# Mutating a nanobody against 1-deoxy-D-xylulose-5-phosphate synthase

The target was bacterial 1-deoxy-D-xylulose-5-phosphate synthase, possibly just one domain: METDKSPEAFKLARSKIMYIEDKSEGIDGSARIGRVFFSKSGKTLYYRGRKFQSLKGRGFKANYFDVETGNHFWISGPRKDKNDRLHGGNQGVEIDQDVYEEYVEYTSS

The starting nanobody, numbered sequentially along its chain: QVQLQESGGGLVQPGGSLRLSCAASGRTFLPIAMGWFRQAPGKGREFVASIEWDDGSTDYTDSVKGRFTISRDNAKNTMYLQMNNLKPEDTATYYCARLDLVYNRYSSRLQLHWGQGTQVTVSS

Predicted structure:
Amino acid sequence: METDKSPEAFKLARSKIMYIEDKSEGIDGSARIGRVFFSKSGKTLYYRGRKFQSLKGRGFKANYFDVETGNHFWISGPRKDKNDRLHGGNQGVEIDQDVYEEYVEYTSS
Amino acid sequence: QVQLQESGGGLVQPGGSLRLSCAASGRTFLPIAMGWFRQAPGKGREFVASIEWDDGSTDYTDSVKGRFTISRDNAKNTMYLQMNNLKPEDTATYYCARLDLVYNRYSSRLQLHWGQGTQVTVSS
Repeated sequence: METDKSPEAFKLARSKIMYIEDKSEGIDGSARIGRVFFSKSGKTLYYRGRKFQSLKGRGFKANYFDVETGNHFWISGPRKDKNDRLHGGNQGVEIDQDVYEEYVEYTSS
Repeated sequence: QVQLQESGGGLVQPGGSLRLSCAASGRTFLPIAMGWFRQAPGKGREFVASIEWDDGSTDYTDSVKGRFTISRDNAKNTMYLQMNNLKPEDTATYYCARLDLVYNRYSSRLQLHWGQGTQVTVSS
């Protein structure tokens, strides 16, 4: 296990741009590209004010749940081809403004 | 706004023990972790120990493993560092640190808060 010992590393707890789809309202749920923060242990994901933990393979087209509401989510690395929706719907995916340039660069390379 | 108040520092002989406390107060958004850092004269600030707020996972720098124990009391919003078998090389100002996720409708960011520091001196 790699241990980071600097103050900057403590402040820079791991984050990634991710595809985040809310499954609580069916097939065409809200989907976004946003910055997700990972706890140092990797057990908890944070997106805005929400905390997520793994369903450990027990979800139907979902891999995480919101620990406070129980709602199911699909959270994954965004695809370069932008074809992230699992059910193939044509609903738009919103891009959080704070990740827009990073996401455009990622999908253009 | 988060305010961090350290206590428990002092002068101790080699082999002795001290217990540091760090109480957090004020408004916060989403606490992620807390930790202890230290700075000896003429050196940079270095990591000592951390604890994840939600699951209690801990981490320590190698030179303190087996001697220092970090813990937390979420109800009191307080973190502790039990320091046993202290050595002169442990002499430093010890700082409490807290990592929060701060967010609004446009962005989210990690925000690091520091305490004022408490002096630990290990000397004969």

All structures and effects on binding here are a model's predictions, plausible but never measured.

## Round 1

For threonine in place of the binder's Ile32 and tyrosine in place of Gly35, both in CDR1, the predicted verdict was impaired binding. Thr32 still lay against target Tyr46, while Tyr35, for all its bulk, only grazed target Phe10. Binder Ala33 lost Phe10, and binder Asp54 traded its hydrogen bond to Tyr46 for bonds to target Ser39 and Thr44, suggesting a disturbed fit around these rings.

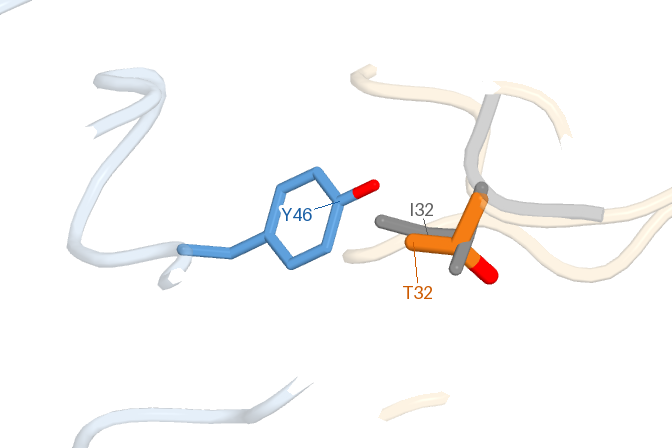
Threonine (orange) in place of Ile32 (gray), with target Tyr46 (blue). These views use one predicted model apiece and draw its polar contacts as dashes; the text goes by what most predictions agree on, which may be fewer bonds.

## Round 2

According to the prediction, a variant with serine in place of Asp54 in CDR2 and asparagine in place of Ser108 in CDR3 bound about as well as the template, still the starting nanobody. Position 54 gave up its salt bridge to target Lys51, while Asn108 gained hydrogen bonds to the target backbone at Arg35 and Arg48. The binder shifted, and gains and losses may have cancelled.

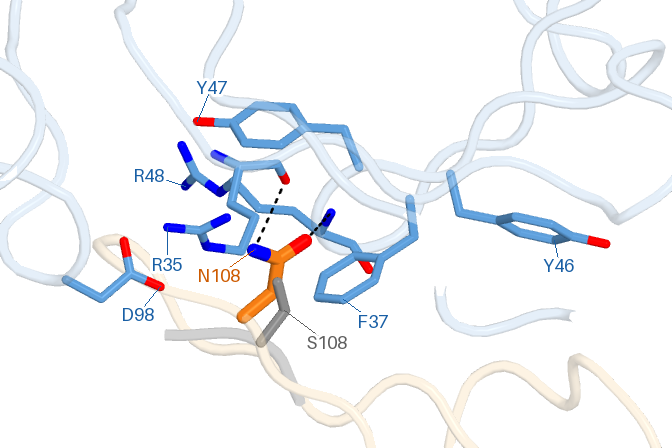
Asparagine in place of Ser108, with target Arg35, Phe37, Arg48 and Asp98.

## Round 3

Predicted affinity with glutamate in place of Ala33 in CDR1 and leucine in place of Ser108 turned out lower. Glu33 added a salt bridge to target Lys40, and Leu108 settled against target Met1, Arg35 and Phe37. Binder Arg105 lost its backbone hydrogen bond to target Arg48, but otherwise the contacts offered little explanation.

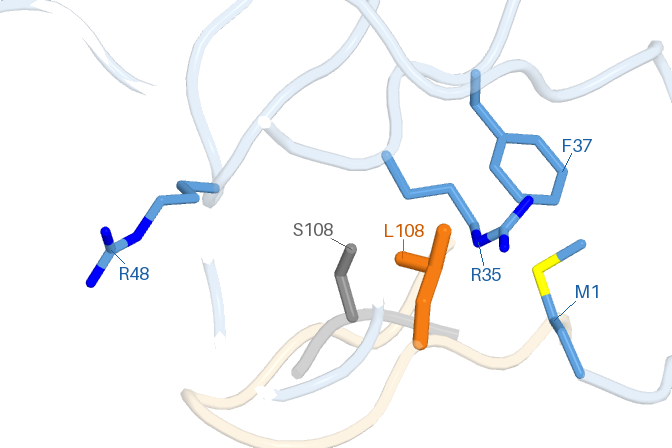
Leucine in place of Ser108, with target Met1, Arg35, Phe37 and Arg48.

## Round 4

For serine in place of Asp54 and isoleucine in place of Leu112 in CDR3, the computed verdict was an equivalent binder. Position 112 moved from target Phe10 and Lys11 to Asp4 and Ser6. The salt bridge to target Lys51 again disappeared at no net cost, so it was probably dispensable.

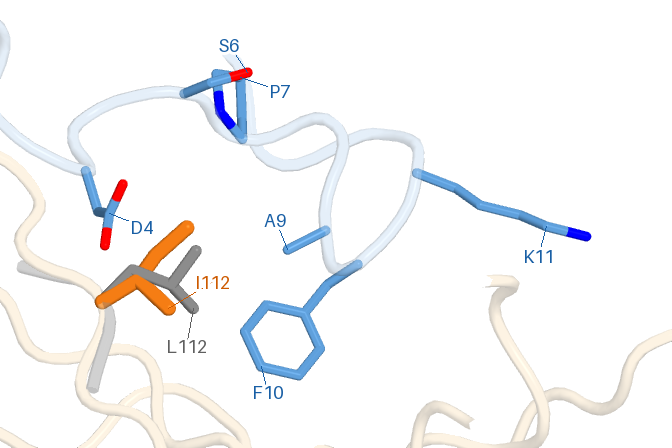
Isoleucine in place of Leu112, with target Asp4, Ser6, Phe10 and Lys11.

## Round 5

With leucine in place of Met34 in CDR1 and arginine in place of Asp54, the nanobody was predicted to bind far worse than the template. No reliable binding mode emerged. Met34 had hardly reached the target, whereas Asp54 had paired with target Lys51, so repulsion between arginine and that lysine is a reasonable suspicion.

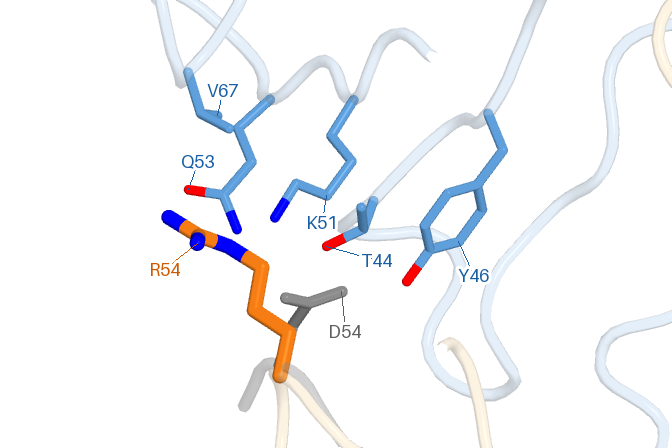
Arginine in place of Asp54, with target Thr44, Tyr46, Lys51 and Val67.

## Round 6

Modelled affinity with lysine in place of Asp55 in CDR2 and isoleucine in place of Tyr103 in CDR3 came out much lower. The binder could not be placed with confidence. Asp55 had hydrogen-bonded to target Ser41 beside Lys43, and Tyr103 had covered target Arg48 and Gly49. Reversing a charge next to Lys43 may well have hurt.

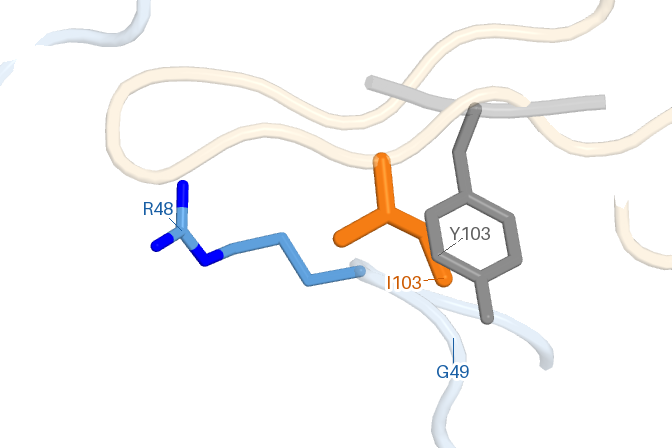
Isoleucine in place of Tyr103, with target Arg48 and Gly49.

## Round 7

For lysine in place of Leu99 and arginine in place of Leu110, both in CDR3, the predicted verdict was severely impaired binding. Leu99 had rested on target Phe10 and Lys11, and Leu110 on target Ala13 and Phe37. The variant gave no trustworthy complex, presumably because these largely nonpolar surfaces could not repay the cost of stripping water from the new charges.

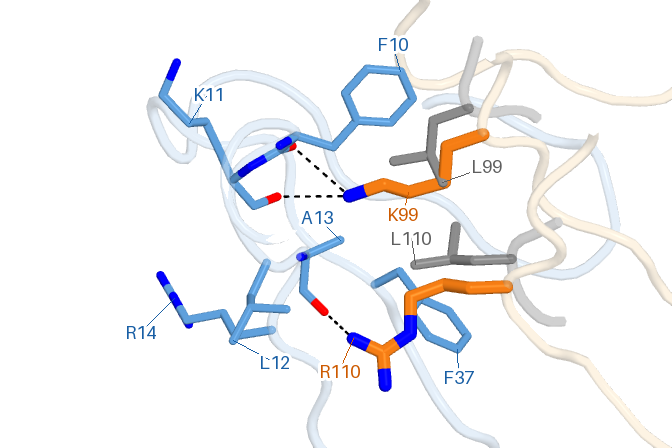
Lysine in place of Leu99 and arginine in place of Leu110, with target Phe10, Lys11, Ala13 and Phe37.

## Round 8

A variant with proline in place of Asp59 in CDR2 and isoleucine in place of Tyr103 was predicted to bind worse than the template. Proline forfeited a salt bridge to target Lys40, and Ile103 kept target Arg48 but lost Gly49. Binder Asp54 also let go of target Tyr46 and Lys51. The drop was milder than in round 6, which shared Ile103, hinting that Lys55 had done harm there.

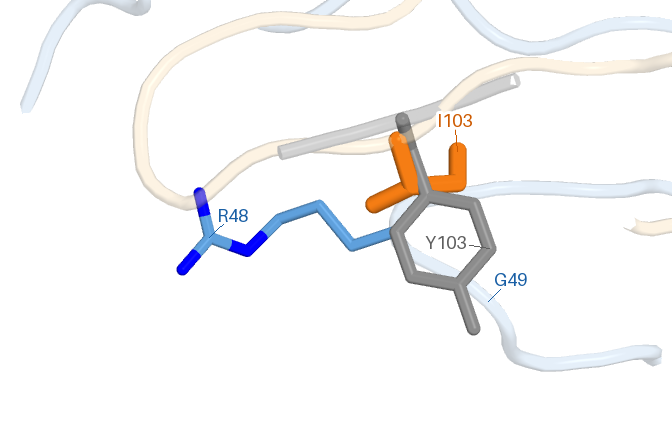
Isoleucine in place of Tyr103, with target Arg48 and Gly49.

## Round 9

Computed affinity with methionine in place of Ile32 and glutamate in place of Asp55 turned out higher. Met32 stayed against target Tyr46. Where aspartate had hydrogen-bonded only to target Ser41, glutamate also reached Ser39 and both the side chain and backbone of Thr44. Its extra methylene probably helped, though the mutations were not tested separately. Binder Asp59 lost its salt bridge to target Lys40, yet this variant became the template.

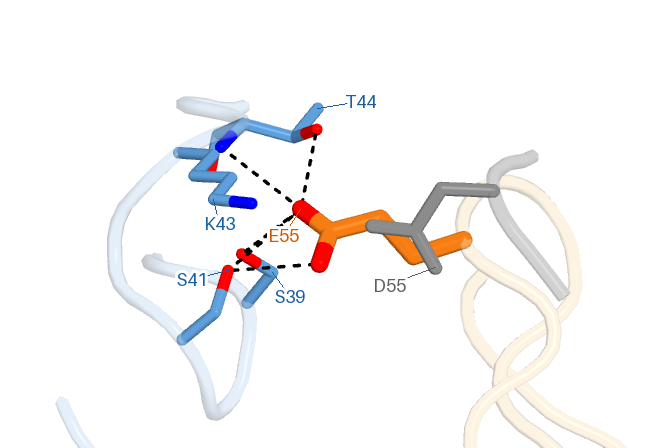
Glutamate in place of Asp55, with target Ser39, Ser41, Lys43 and Thr44.

## Round 10

For glutamine in place of Leu30 and tyrosine in place of Met34, both in CDR1, the modelled verdict was an equivalent binder. Gln30 kept leucine's contacts with target Tyr46 and Gly49, losing Lys51 but adding a hydrogen bond to the Gly49 backbone. Tyr34, like methionine, merely brushed target Phe10. Neither mutation was kept.

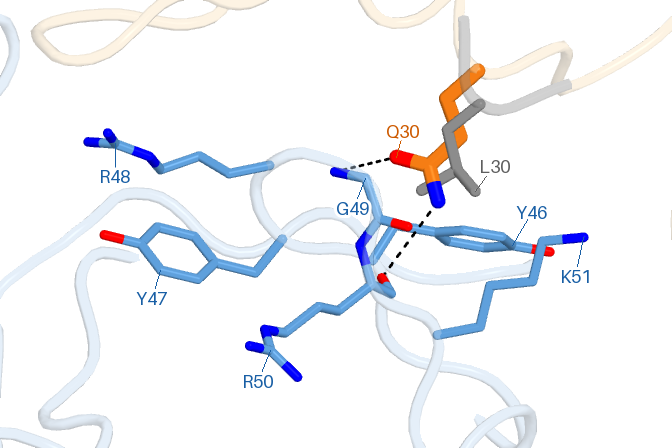
Glutamine in place of Leu30, with target Tyr46, Gly49 and Lys51.

## Round 11

According to the prediction, a variant with tyrosine in place of Asp54 and glutamine in place of Ser108 bound better than the template. Tyr54 gave up aspartate's polar bonds and lay against target Lys51 and Val67. Gln108 retained its backbone hydrogen bond to target Asp98, bonded to the target backbone at Arg35 and Arg48, and fitted against target Phe37 and Tyr47. Both larger side chains plausibly filled unused space, and both were carried forward.

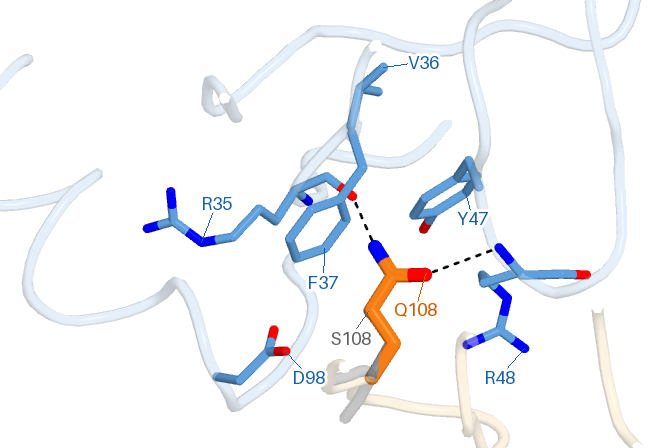
Glutamine in place of Ser108, with target Arg35, Phe37, Tyr47, Arg48 and Asp98.

## Round 12

Predicted affinity with arginine in place of Gly35 and proline in place of Tyr54 fell far below the new template's. Arg35 found no lasting partner, and Pro54 met target Thr44 instead of Lys51 and Val67. The binder shifted, pulling its Leu30 off target Tyr46, Gly49 and Lys51. Crowding at 35 or a constrained CDR2 backbone could have been responsible.

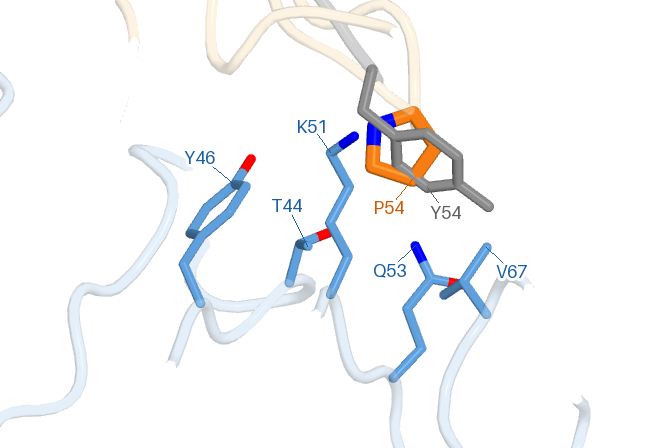
Proline in place of Tyr54, with target Thr44, Tyr46, Lys51 and Val67.

## Round 13

For serine in place of Tyr54 and asparagine in place of Gln108, the computed verdict was impaired binding. Ser54 lost target Val67 and scarcely reached Lys51. Asn108 preserved glutamine's hydrogen bonds but lost target Phe37, suggesting that nonpolar contact mattered at one or both positions.

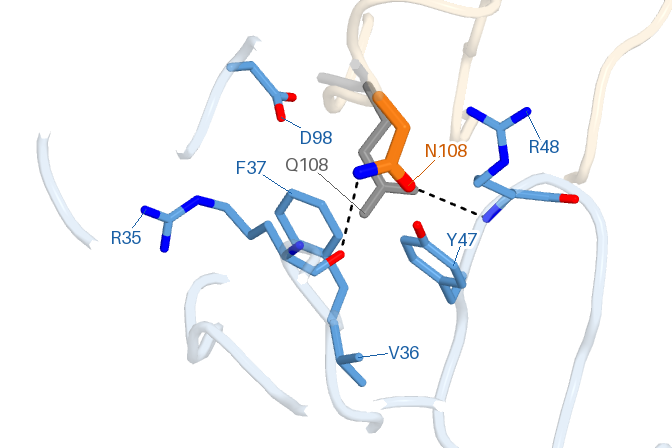
Asparagine in place of Gln108, with target Arg35, Phe37, Tyr47 and Arg48.

## Round 14

With arginine in place of Tyr103 and proline in place of Gln108, the nanobody was expected to bind far worse than the template. Arg103 lost target Gly49 and sat against the like-charged Arg48. Proline, which has no hydrogen bond donor, kept none of glutamine's bonds. The binder moved, and its Leu30 again came away.

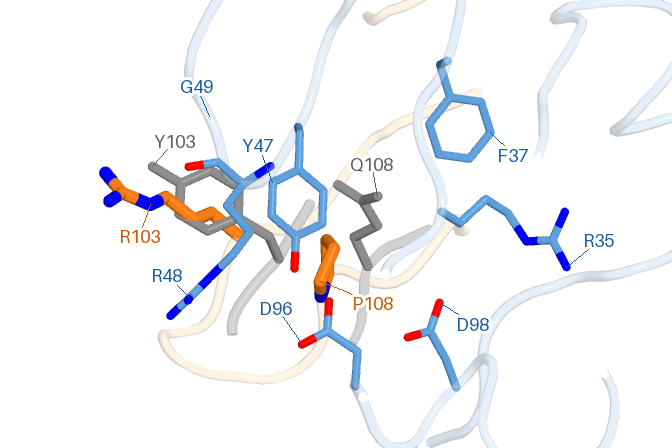
Arginine in place of Tyr103 and proline in place of Gln108, with target Tyr47, Arg48, Gly49 and Asp98.

## Round 15

Modelled affinity with serine in place of Tyr106 and aspartate in place of Leu112, both in CDR3, came out lower. Tyr106 had leaned on target Gln97 and Leu112 on target Phe10, but neither replacement held a consistent contact, and the binder shifted. A carboxylate was probably a poor neighbour for the Phe10 ring.

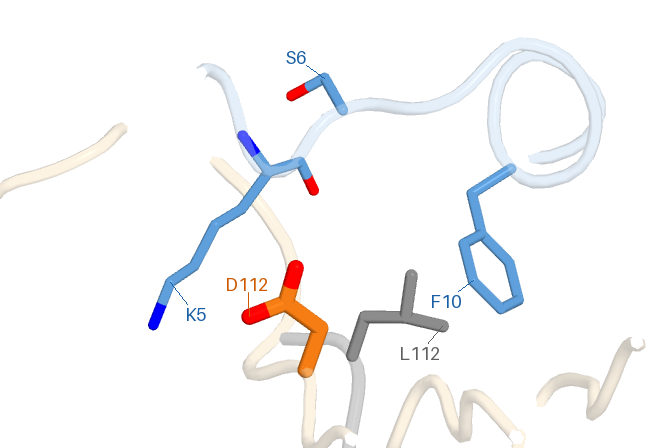
Aspartate in place of Leu112, with target Lys5, Ser6 and Phe10.

## Round 16

For threonine in place of Pro31 and lysine in place of Ala33, both in CDR1, the predicted verdict was an improved binder. Lys33 kept alanine's contact with target Phe10, adding a salt bridge to target Asp4 and hydrogen bonds to the target backbone at Phe10 and Leu12. Thr31 only skimmed target Tyr46, where proline had made no stable contact. Lysine seemed the likelier contributor, although removing proline may have relaxed the loop. Both mutations were kept.

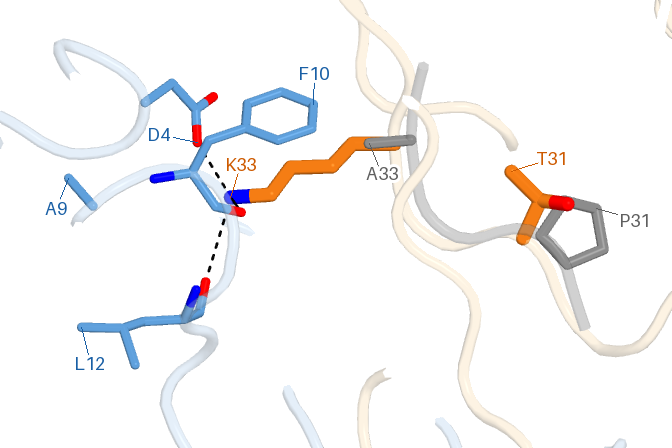
Threonine in place of Pro31 and lysine in place of Ala33, with target Asp4, Phe10 and Leu12.

## What the target favored

The best design, from round 16, carried Thr31, Met32, Lys33, Tyr54, Glu55 and Gln108. Its interface was confidently modelled, and it was predicted to bind far better than the start.

Its sequence: QVQLQESGGGLVQPGGSLRLSCAASGRTFLTMKMGWFRQAPGKGREFVASIEWYEGSTDYTDSVKGRFTISRDNAKNTMYLQMNNLKPEDTATYYCARLDLVYNRYSQRLQLHWGQGTQVTVSS

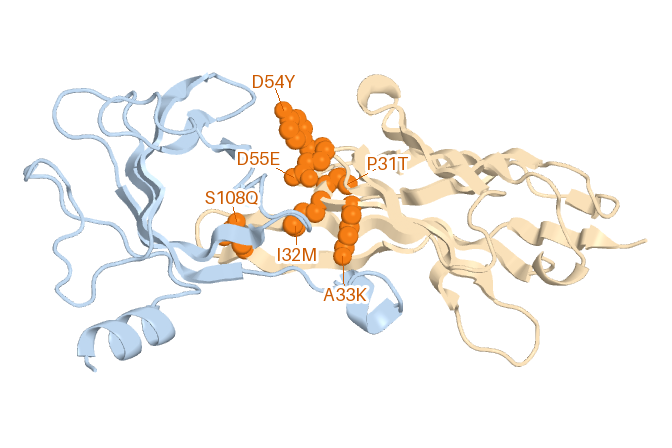
The final complex, with the target pale blue, the binder pale orange and the mutated side chains as orange spheres.

Because mutations came in pairs, preferences at single positions remain inferences. The predictions favored nonpolar cover for target Phe10, Ala13, Phe37 and Tyr46, supplied by binder Met32, Leu101, Leu110, Leu112 and framework Phe37. Alongside these, binder Leu99 lay against target Lys11, and binder Tyr103 over target Arg48 and Gly49.

Around that core, they favored binder side chains with reach: lysine at 33 for target Asp4 and nearby backbone, tyrosine at 54 for target Lys51 and Val67, glutamate at 55 for the target's Ser39 to Thr44 loop, and glutamine at 108 to bond to target backbone while touching its Phe37 and Tyr47.

They disfavored variants with bulk at binder position 35, charges replacing the leucines at 99, 110 or 112, proline at 54, 59 or 108, or positive side chains at 54, 55 or 103, facing the target's Lys51, Lys43 and Arg48.